Mutating a nanobody against a Pseudomonas YdhG-like protein

The chemical problem at this site is that greasy and polar groups are mixed together. A tyrosine, a phenylalanine and several leucines lie among glutamines and a couple of basic residues, so a binder has to cover the hydrophobic parts while leaving the amides and charges with partners or water. The target is a YdhG-like domain-containing protein from an unclassified Pseudomonas, possibly just one domain of it, and the binder is a 117-residue nanobody.

Target sequence: MNKDTDLPQDPLQALLHDLRLAQPELQALVECLREQVLKVCPMASETVKYGGILFSQAQPFCGIYAYREHVTLEFSQGYLLQDPEQLLEGGGKFRRHRKVRTLDDARDPRLADLLAQAWQLAG

Starting nanobody: EVQLVESGGGLVQTGGSLRLSCTASGSGVRILNMGWYRQVPGTQYELVAGIRSDGSTAYEDSVKGRFTISRDNAKNTLYLQMNSLKPEDTGMYYCAGILSSTRRFSWGQGTQVTVSS

Predicted structure:
Amino acid sequence: MNKDTDLPQDPLQALLHDLRLAQPELQALVECLREQVLKVCPMASETVKYGGILFSQAQPFCGIYAYREHVTLEFSQGYLLQDPEQLLEGGGKFRRHRKVRTLDDARDPRLADLLAQAWQLAG
Amino acid sequence: EVQLVESGGGLVQTGGSLRLSCTASGSGVRILNMGWYRQVPGTQYELVAGIRSDGSTAYEDSVKGRFTISRDNAKNTLYLQMNSLKPEDTGMYYCAGILSSTRRFSWGQGTQVTVSS
Repeated sequence: MNKDTDLPQDPLQALLHDLRLAQPELQALVECLREQVLKVCPMASETVKYGGILFSQAQPFCGIYAYREHVTLEFSQGYLLQDPEQLLEGGGKFRRHRKVRTLDDARDPRLADLLAQAWQLAG
Repeated sequence: EVQLVESGGGLVQTGGSLRLSCTASGSGVRILNMGWYRQVPGTQYELVAGIRSDGSTAYEDSVKGRFTISRDNAKNTLYLQMNSLKPEDTGMYYCAGILSSTRRFSWGQGTQVTVSS
């Protein structure tokens, strides 16, 4: 018979907590990127999927995923984004991504336009 | 005010063809990167075909070889030629994309495609 009520765990905070314990440098990159996404897209919903953070409006539009040595900002429909500086990589049909290895990468001001476009595509 | 207007939907039998059109209206507006999305009832929107301003194209696997996206920049018009239609292709079809100078993404109102057995 349990005496205490367990509070629902927030899956996003659990993900960030686990990442901080395992890979604190990558956790800092994820947090910084997350702040940039929410600064441009404050009404974005966040879900934990595929071991990362998936951002959505009506549809998913980008995600943040940590790998062993870098973080990616992945755009679900990156193929359609105007990217004249060729910031995005990837050879898939529609998905494109930007690799983030440093805080300077995460704070790159050129990401804001890509995020704004991706937000408009998701609506 | 800028608008994207789709046309060309309708009822067609399995194996038939339809050509969808999408025209951008508005002073000084030009289409840039554009796509065709579809929504089957009870599902999220699916990007089925995309075309960049440089003319390059990409397709979802389920329509590759049957659908052809194209553009006429002089008419600010996007097309989707749909051949060998299947009941699975039934849905509301939307053109959407990024328009010039404003960098605004716009959605059309949609055109219904219904493929009967």

All structures and effects on binding here are computed, and none is measured. Numbering runs sequentially along each chain, without an antibody numbering scheme.

In the starting model, the nanobody's CDR2 meets target Tyr79 and Phe94, CDR1 and the framework meet Leu80, and CDR3 reaches Leu81, Gln82, Gln120 and Leu121. Every mutation is in the nanobody, and each mutant is compared with the parent sequence, meaning the best design so far.

The first mutant combines Gly50→Phe and Ala58→Met in CDR2. Gly50 only grazes target Tyr79, Leu80 and Phe94, while Ala58 packs against Tyr79 and Phe94. The pair is predicted to reduce affinity sharply, and the model cannot place the nanobody with confidence. Hydrophobic side chains suit these neighbours chemically, so the trouble may be lack of room at either position.

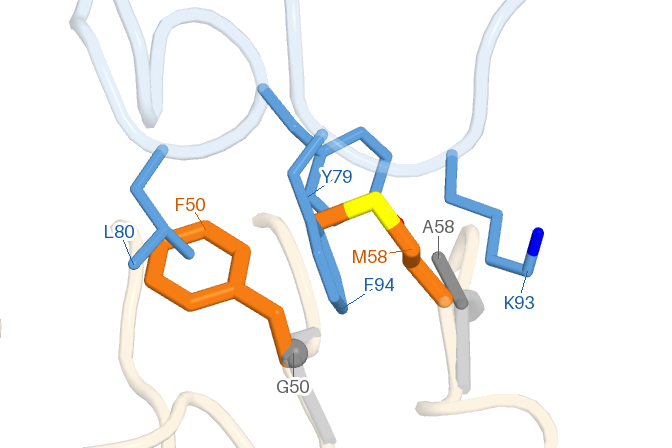
Gly50→Phe and Ala58→Met laid onto the parent's pose near Tyr79, Leu80 and Phe94, with old side chains gray, new ones orange and target residues blue. Dashes in these pictures mark polar contacts in a single prediction; the description keeps to bonds found in a majority of the models.

Next come Gly35→His in CDR1 and Gly50→Arg. Both glycines lie at the edge of contact with target Leu80, and Gly50 with the two aromatic rings as well. Against the parent sequence, this mutant loses heavily on predicted affinity. No reliable complex emerges. Either mutation could be forcing a bulky polar group against a hydrophobic surface.

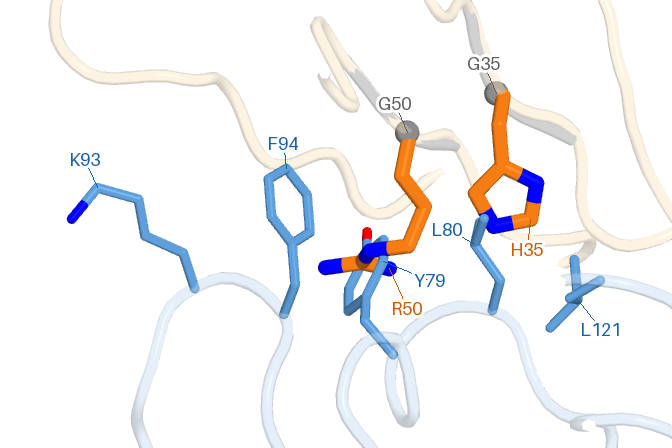
Gly35→His and Gly50→Arg on the parent's pose, with target Tyr79, Leu80 and Phe94.

Ile51→Leu and Tyr59→Phe are two conservative swaps in CDR2. Ile51 brushes target Tyr79 and Leu80, and Tyr59 brushes Lys93 and Phe94. Predicted affinity is badly compromised, and the binding mode becomes uncertain. Such slight contacts do not explain the result, though these residues may help shape the loop.

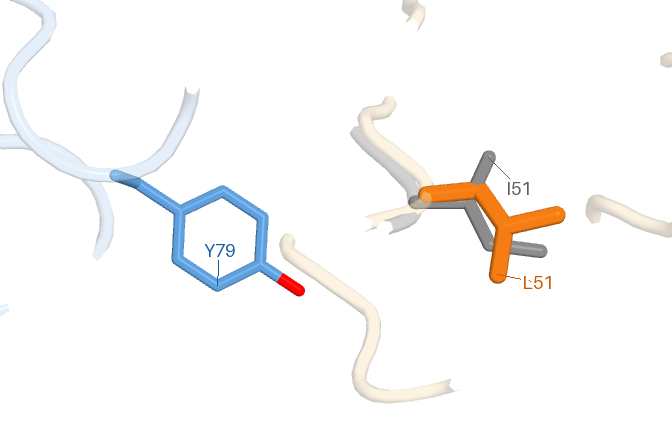
Ile51→Leu on the parent's pose, beside target Tyr79.

Gly50→Glu, on its own, puts an acid where the glycine skims target Tyr79, Leu80 and Phe94. The expected effect is that binding gets much weaker. There is no dependable pose, and here one mutation is responsible. A carboxylate would probably be both crowded and stripped of water among those side chains.

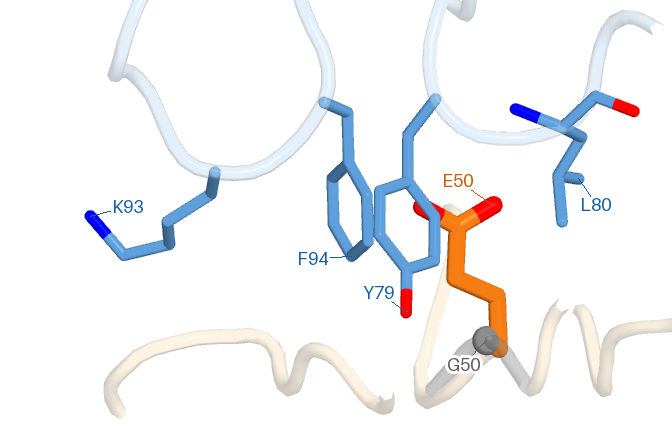
Gly50→Glu on the parent's pose, among target Tyr79, Leu80 and Phe94.

Another mutant pairs Ala58→Val with Arg103→Asn in CDR3. The alanine rests on target Tyr79 and Phe94, and the arginine forms a salt bridge with Asp113. In the modelled complex this is a strongly affinity-reducing change, leaving no trustworthy pose. Valine's branch may crowd the rings, and asparagine cannot form a salt bridge, but the two costs cannot be separated.

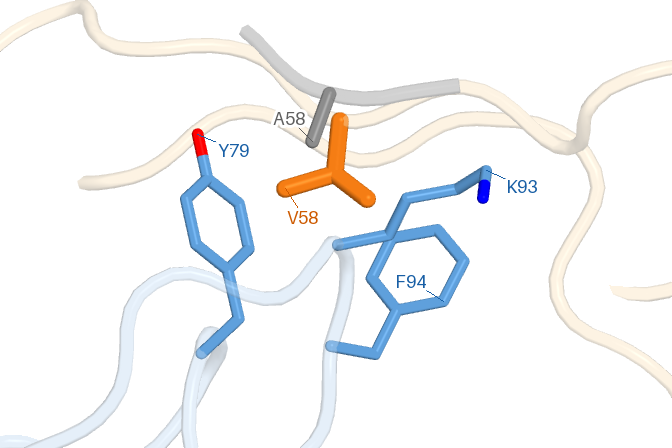
Ala58→Val on the parent's pose, with target Tyr79, Lys93 and Phe94.

Gly50→Met is then tried with Ile98→Ser. The glycine sits just off target Tyr79, Leu80 and Phe94, and Ile98 in CDR3 packs against Leu81 and Gln82. The mutant falls far behind the parent sequence on predicted affinity and has no settled placement. Methionine may overfill position 50, while serine gives up most of the packing surface at 98.

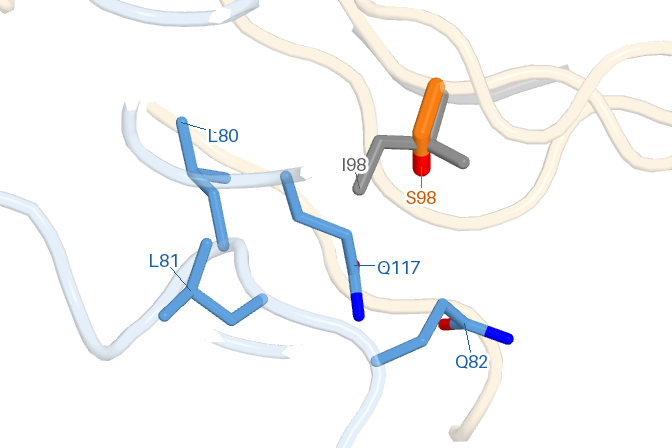
Ile98→Ser on the parent's pose, near target Leu81 and Gln82.

Ile98→Leu keeps the size of the residue lying against target Leu81 and Gln82 but moves its branch one carbon outward. Predicted affinity is greatly improved, and this mutant becomes the parent sequence. Leu98 packs against Gln82 and no longer against Leu81, so added contact at this position is not the explanation. Possibly a side chain without branching next to the backbone lets CDR3 settle more comfortably.

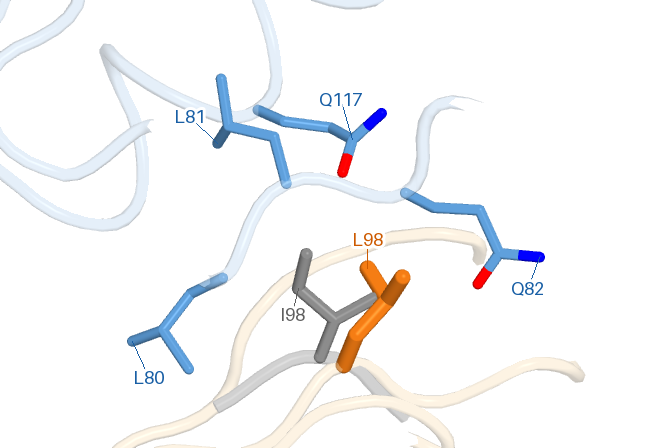
Ile98→Leu with target Leu80, Leu81, Gln82 and Gln117.

With Leu98 in place, Asn33→Ala removes an amide from CDR1. The asparagine packs against target Leu80 and hydrogen-bonds to its backbone. Binding is expected to get much weaker, and the model finds no convincing arrangement. Alanine's side chain cannot make that hydrogen bond, which suggests that the amide helps fix the nanobody in position.

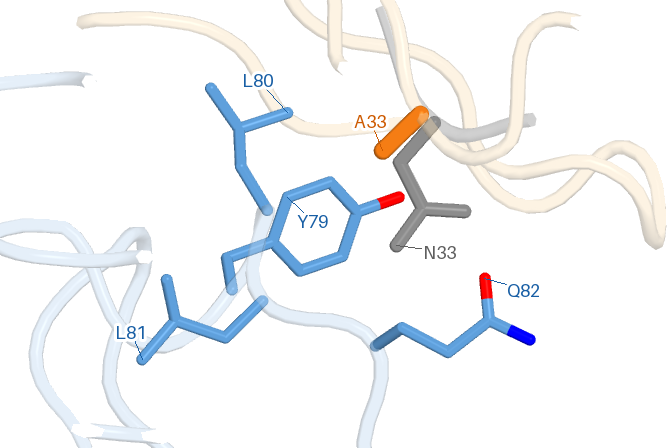
Asn33→Ala on the parent's pose, beside target Tyr79, Leu80, Leu81 and Gln82.

Arg104→Ala shortens a CDR3 side chain that lies against target Gln120. The calculation makes this a large affinity-reducing change. Ala104 hardly reaches Gln120, and two framework hydrogen bonds also disappear: the one from Tyr45's backbone to target Gln59, and the one from Trp107 to the backbone of Gln120. The long arginine seems to steady the interface beyond its own contact.

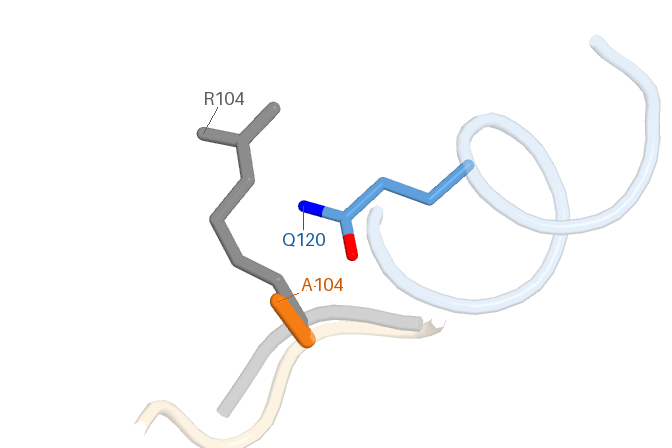
Arg104→Ala next to target Gln120.

Asn33→Thr comes with Ile51→Val. Asn33 holds target Leu80 by packing and a backbone hydrogen bond, whereas Ile51 only skirts Tyr79 and Leu80. The mutant loses to the parent sequence by a wide margin in predicted affinity, with no credible pose. Threonine can hydrogen-bond but may be too short to stand in for the amide, and the valine could contribute too.

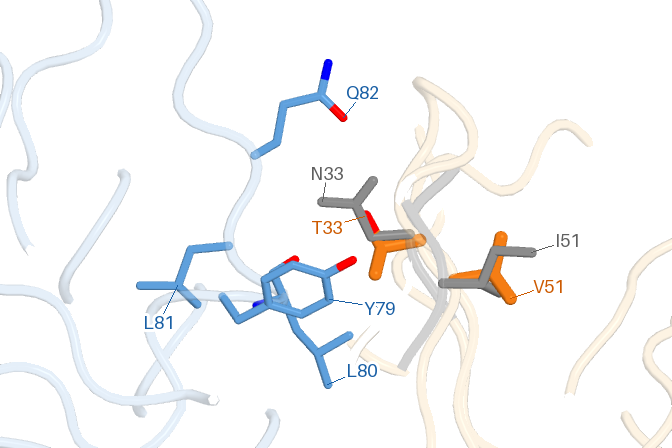
Asn33→Thr and Ile51→Val on the parent's pose, near target Tyr79, Leu80 and Gln82.

Asn33→Thr is also combined with Arg104→Asn, altering the contacts with target Leu80 and Gln120 together. Computed affinity is severely compromised, and the complex is again poorly defined. Both positions have already proved sensitive to alanine, so shorter polar replacements may fall short at either or both.

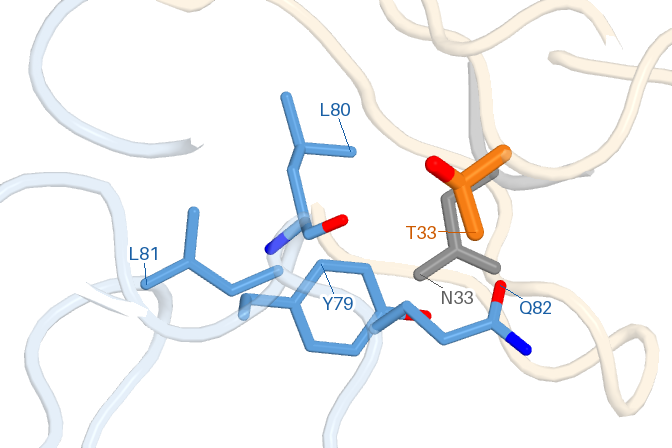
Asn33→Thr on the parent's pose, with target Leu80, Leu81 and Gln82.

Gly50→Ala and Ser56→Thr each add one methyl group to CDR2. Gly50 is just within reach of target Tyr79, Leu80 and Phe94, and Ser56 hydrogen-bonds to Tyr79 through both backbone and side chain. Predicted binding gets weaker, though less drastically than with the other Gly50 mutants. Thr56 keeps both bonds and Ala50 now packs against Tyr79 and Leu80, but framework Leu47 loses its contact with target Gln77. Even a methyl at 50 may nudge the partners out of register, although the threonine cannot be ruled out.

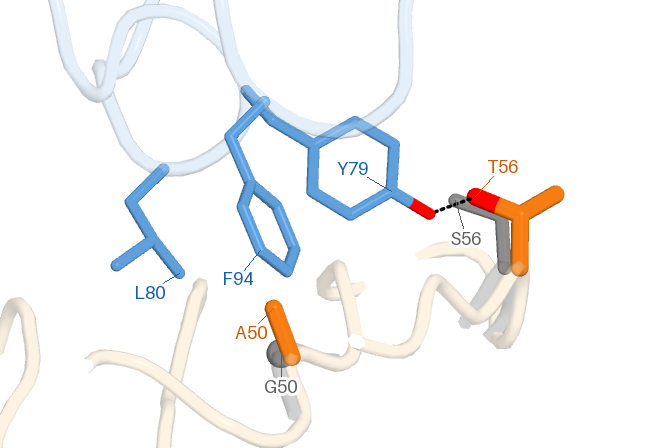
Gly50→Ala and Ser56→Thr with target Tyr79, Leu80 and Phe94.

Thr57→Asp changes a CDR2 residue whose backbone hydrogen-bonds to target Tyr79. It is predicted to be an affinity-reducing change. Asp57 keeps that bond, yet the nanobody loses the hydrogen bonds from Tyr45 to target Gln59 and from Trp107 to Gln120, along with Arg104's packing on Gln120. This hints at a shift of the whole nanobody, for which the local contact offers no explanation.

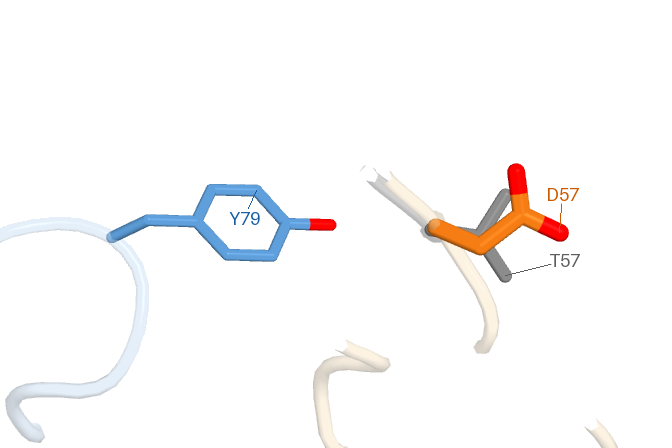
Thr57→Asp beside target Tyr79.

Met34→Ile in CDR1 is paired with Leu98→Tyr. Met34 has only marginal contact with target Leu80, and Leu98 packs against Gln82. Against the parent sequence this mutant wins on predicted affinity, so both mutations are carried forward. Ile34 remains marginal, while Tyr98 spans target Gln82 and Gln117. CDR1 also engages Gln82, with Leu32 packing against it and Asn33 hydrogen-bonding to it through backbone and side chain. A flat ring is a plausible partner for glutamine amides, but Ile34 may be repositioning CDR1, so the credit belongs to the pair.

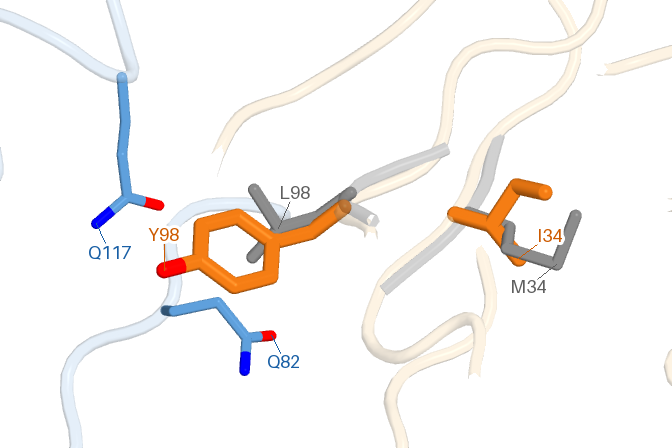
Met34→Ile and Leu98→Tyr with target Gln82 and Gln117.

On that background, Thr57→Ala and Ala58→Lys alter adjacent CDR2 residues. Thr57 bonds to target Tyr79 through its backbone, and Ala58 nestles against Tyr79 and Phe94. Predicted affinity is heavily compromised, and no pose is reliable. Alanine could in principle keep the backbone bond, so a long, charged lysine against the rings is the likelier cause, though it is not tested alone.

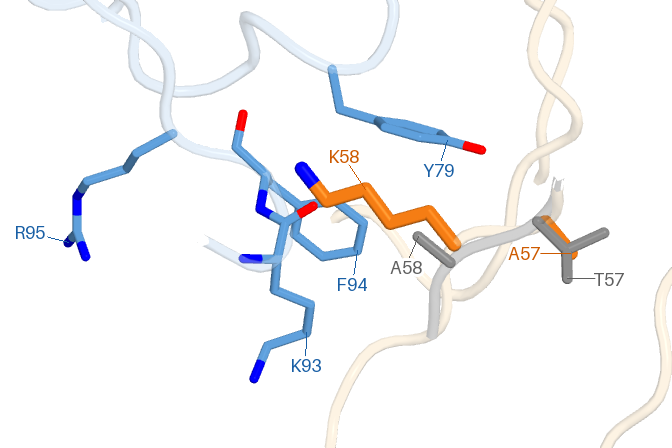
Thr57→Ala and Ala58→Lys on the parent's pose, near target Tyr79, Lys93 and Phe94.

Ile34→Arg is tried with Gly50→Tyr. Both old residues lightly touch target Leu80, and the glycine also brushes Tyr79. Binding is expected to get far weaker, with the nanobody's position left unresolved. Tyrosine fits the pattern of crowding at 50, and since residue 34 usually points into a nanobody's core, arginine may disturb the fold as well.

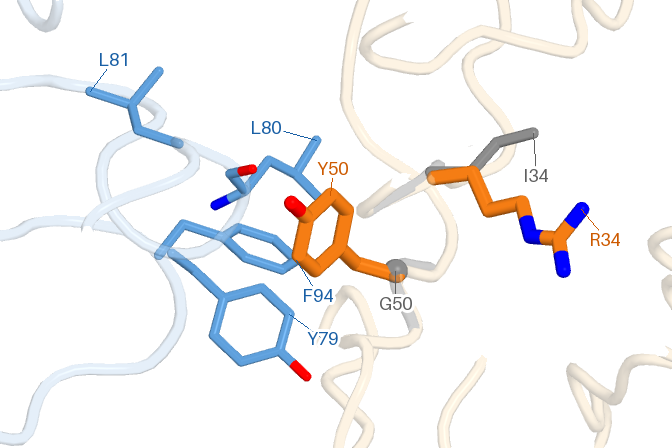
Ile34→Arg and Gly50→Tyr on the parent's pose, with target Tyr79, Leu80, Leu81 and Phe94.

Tyr98→Gln and Phe105→Asn exchange two CDR3 rings for amides. Tyr98 lies against target Gln82 and Gln117. Phe105 packs against Leu80, Leu81, Gln117 and Leu121, and its backbone hydrogen-bonds to Gln120. The model treats this as a strongly affinity-reducing change and gives no clear binding mode. Amides might look like a match for a glutamine-rich site, but they probably cover the leucines poorly. Each mutation's share is unknown.

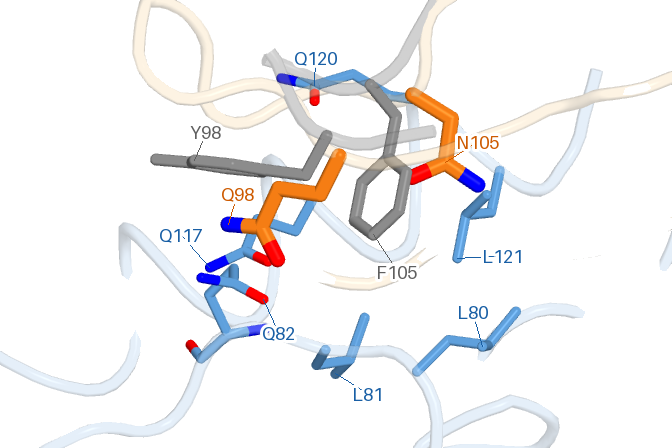
Tyr98→Gln and Phe105→Asn on the parent's pose, among target Leu80, Leu81, Gln82, Gln117 and Leu121.

Ala58→Tyr, alone, places a ring where a methyl group meets target Tyr79 and Phe94. It loses heavily to the parent sequence on predicted affinity and yields no confident complex. Aromatic stacking needs space, and this result, like those of the methionine, valine and lysine mutants, suggests there is little to spare.

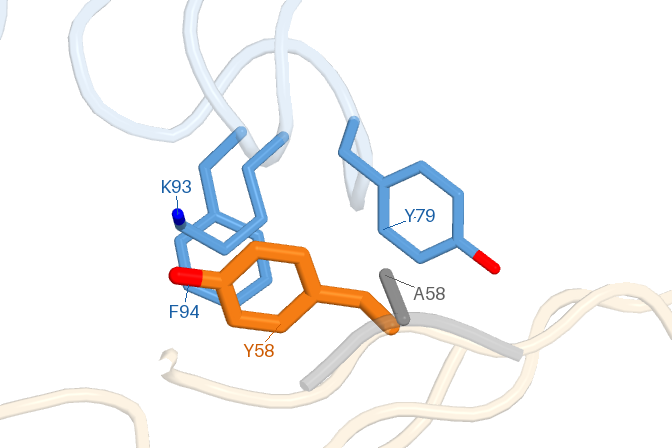
Ala58→Tyr on the parent's pose, beside target Tyr79, Lys93 and Phe94.

The best design overall carries Ile34 and Tyr98 in place of the original Met34 and Ile98. Its interface is modelled with confidence, and its predicted binding is far better than that of the starting nanobody.

Final nanobody: EVQLVESGGGLVQTGGSLRLSCTASGSGVRILNIGWYRQVPGTQYELVAGIRSDGSTAYEDSVKGRFTISRDNAKNTLYLQMNSLKPEDTGMYYCAGYLSSTRRFSWGQGTQVTVSS

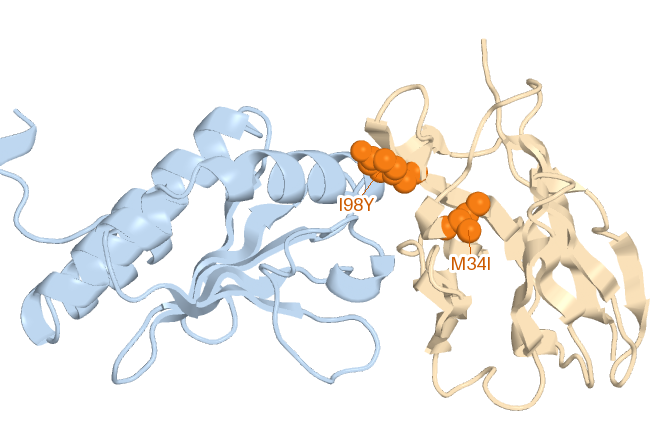
The final complex, with the target pale blue, the nanobody pale orange and the side chains that differ from the start as orange spheres.

Around target Tyr79, Leu80 and Phe94, the predictions favor a close fit made with small residues: glycine at nanobody position 50 and alanine at 58, with Ser56 and Thr57 hydrogen-bonding to Tyr79. They favor asparagine at 33 to bond with the target's Leu80 and Leu81 backbone and with Gln82. Bulk belongs in CDR3, with leucine at 98 or, better still, tyrosine there together with Ile34, a long arginine at 104 against target Gln120, and Phe105 over the leucines. Framework Leu47, Trp107 and the salt bridge from Asp61 to target Lys93 complete the modelled interface, though they are never mutated.

What the predictions advise against is enlarging 50 or 58, shortening 33 or 104, putting an acid at 57, and making both CDR3 rings into amides. Even conservative CDR2 swaps deserve caution, since a residue that hardly touches this target is not necessarily free to change.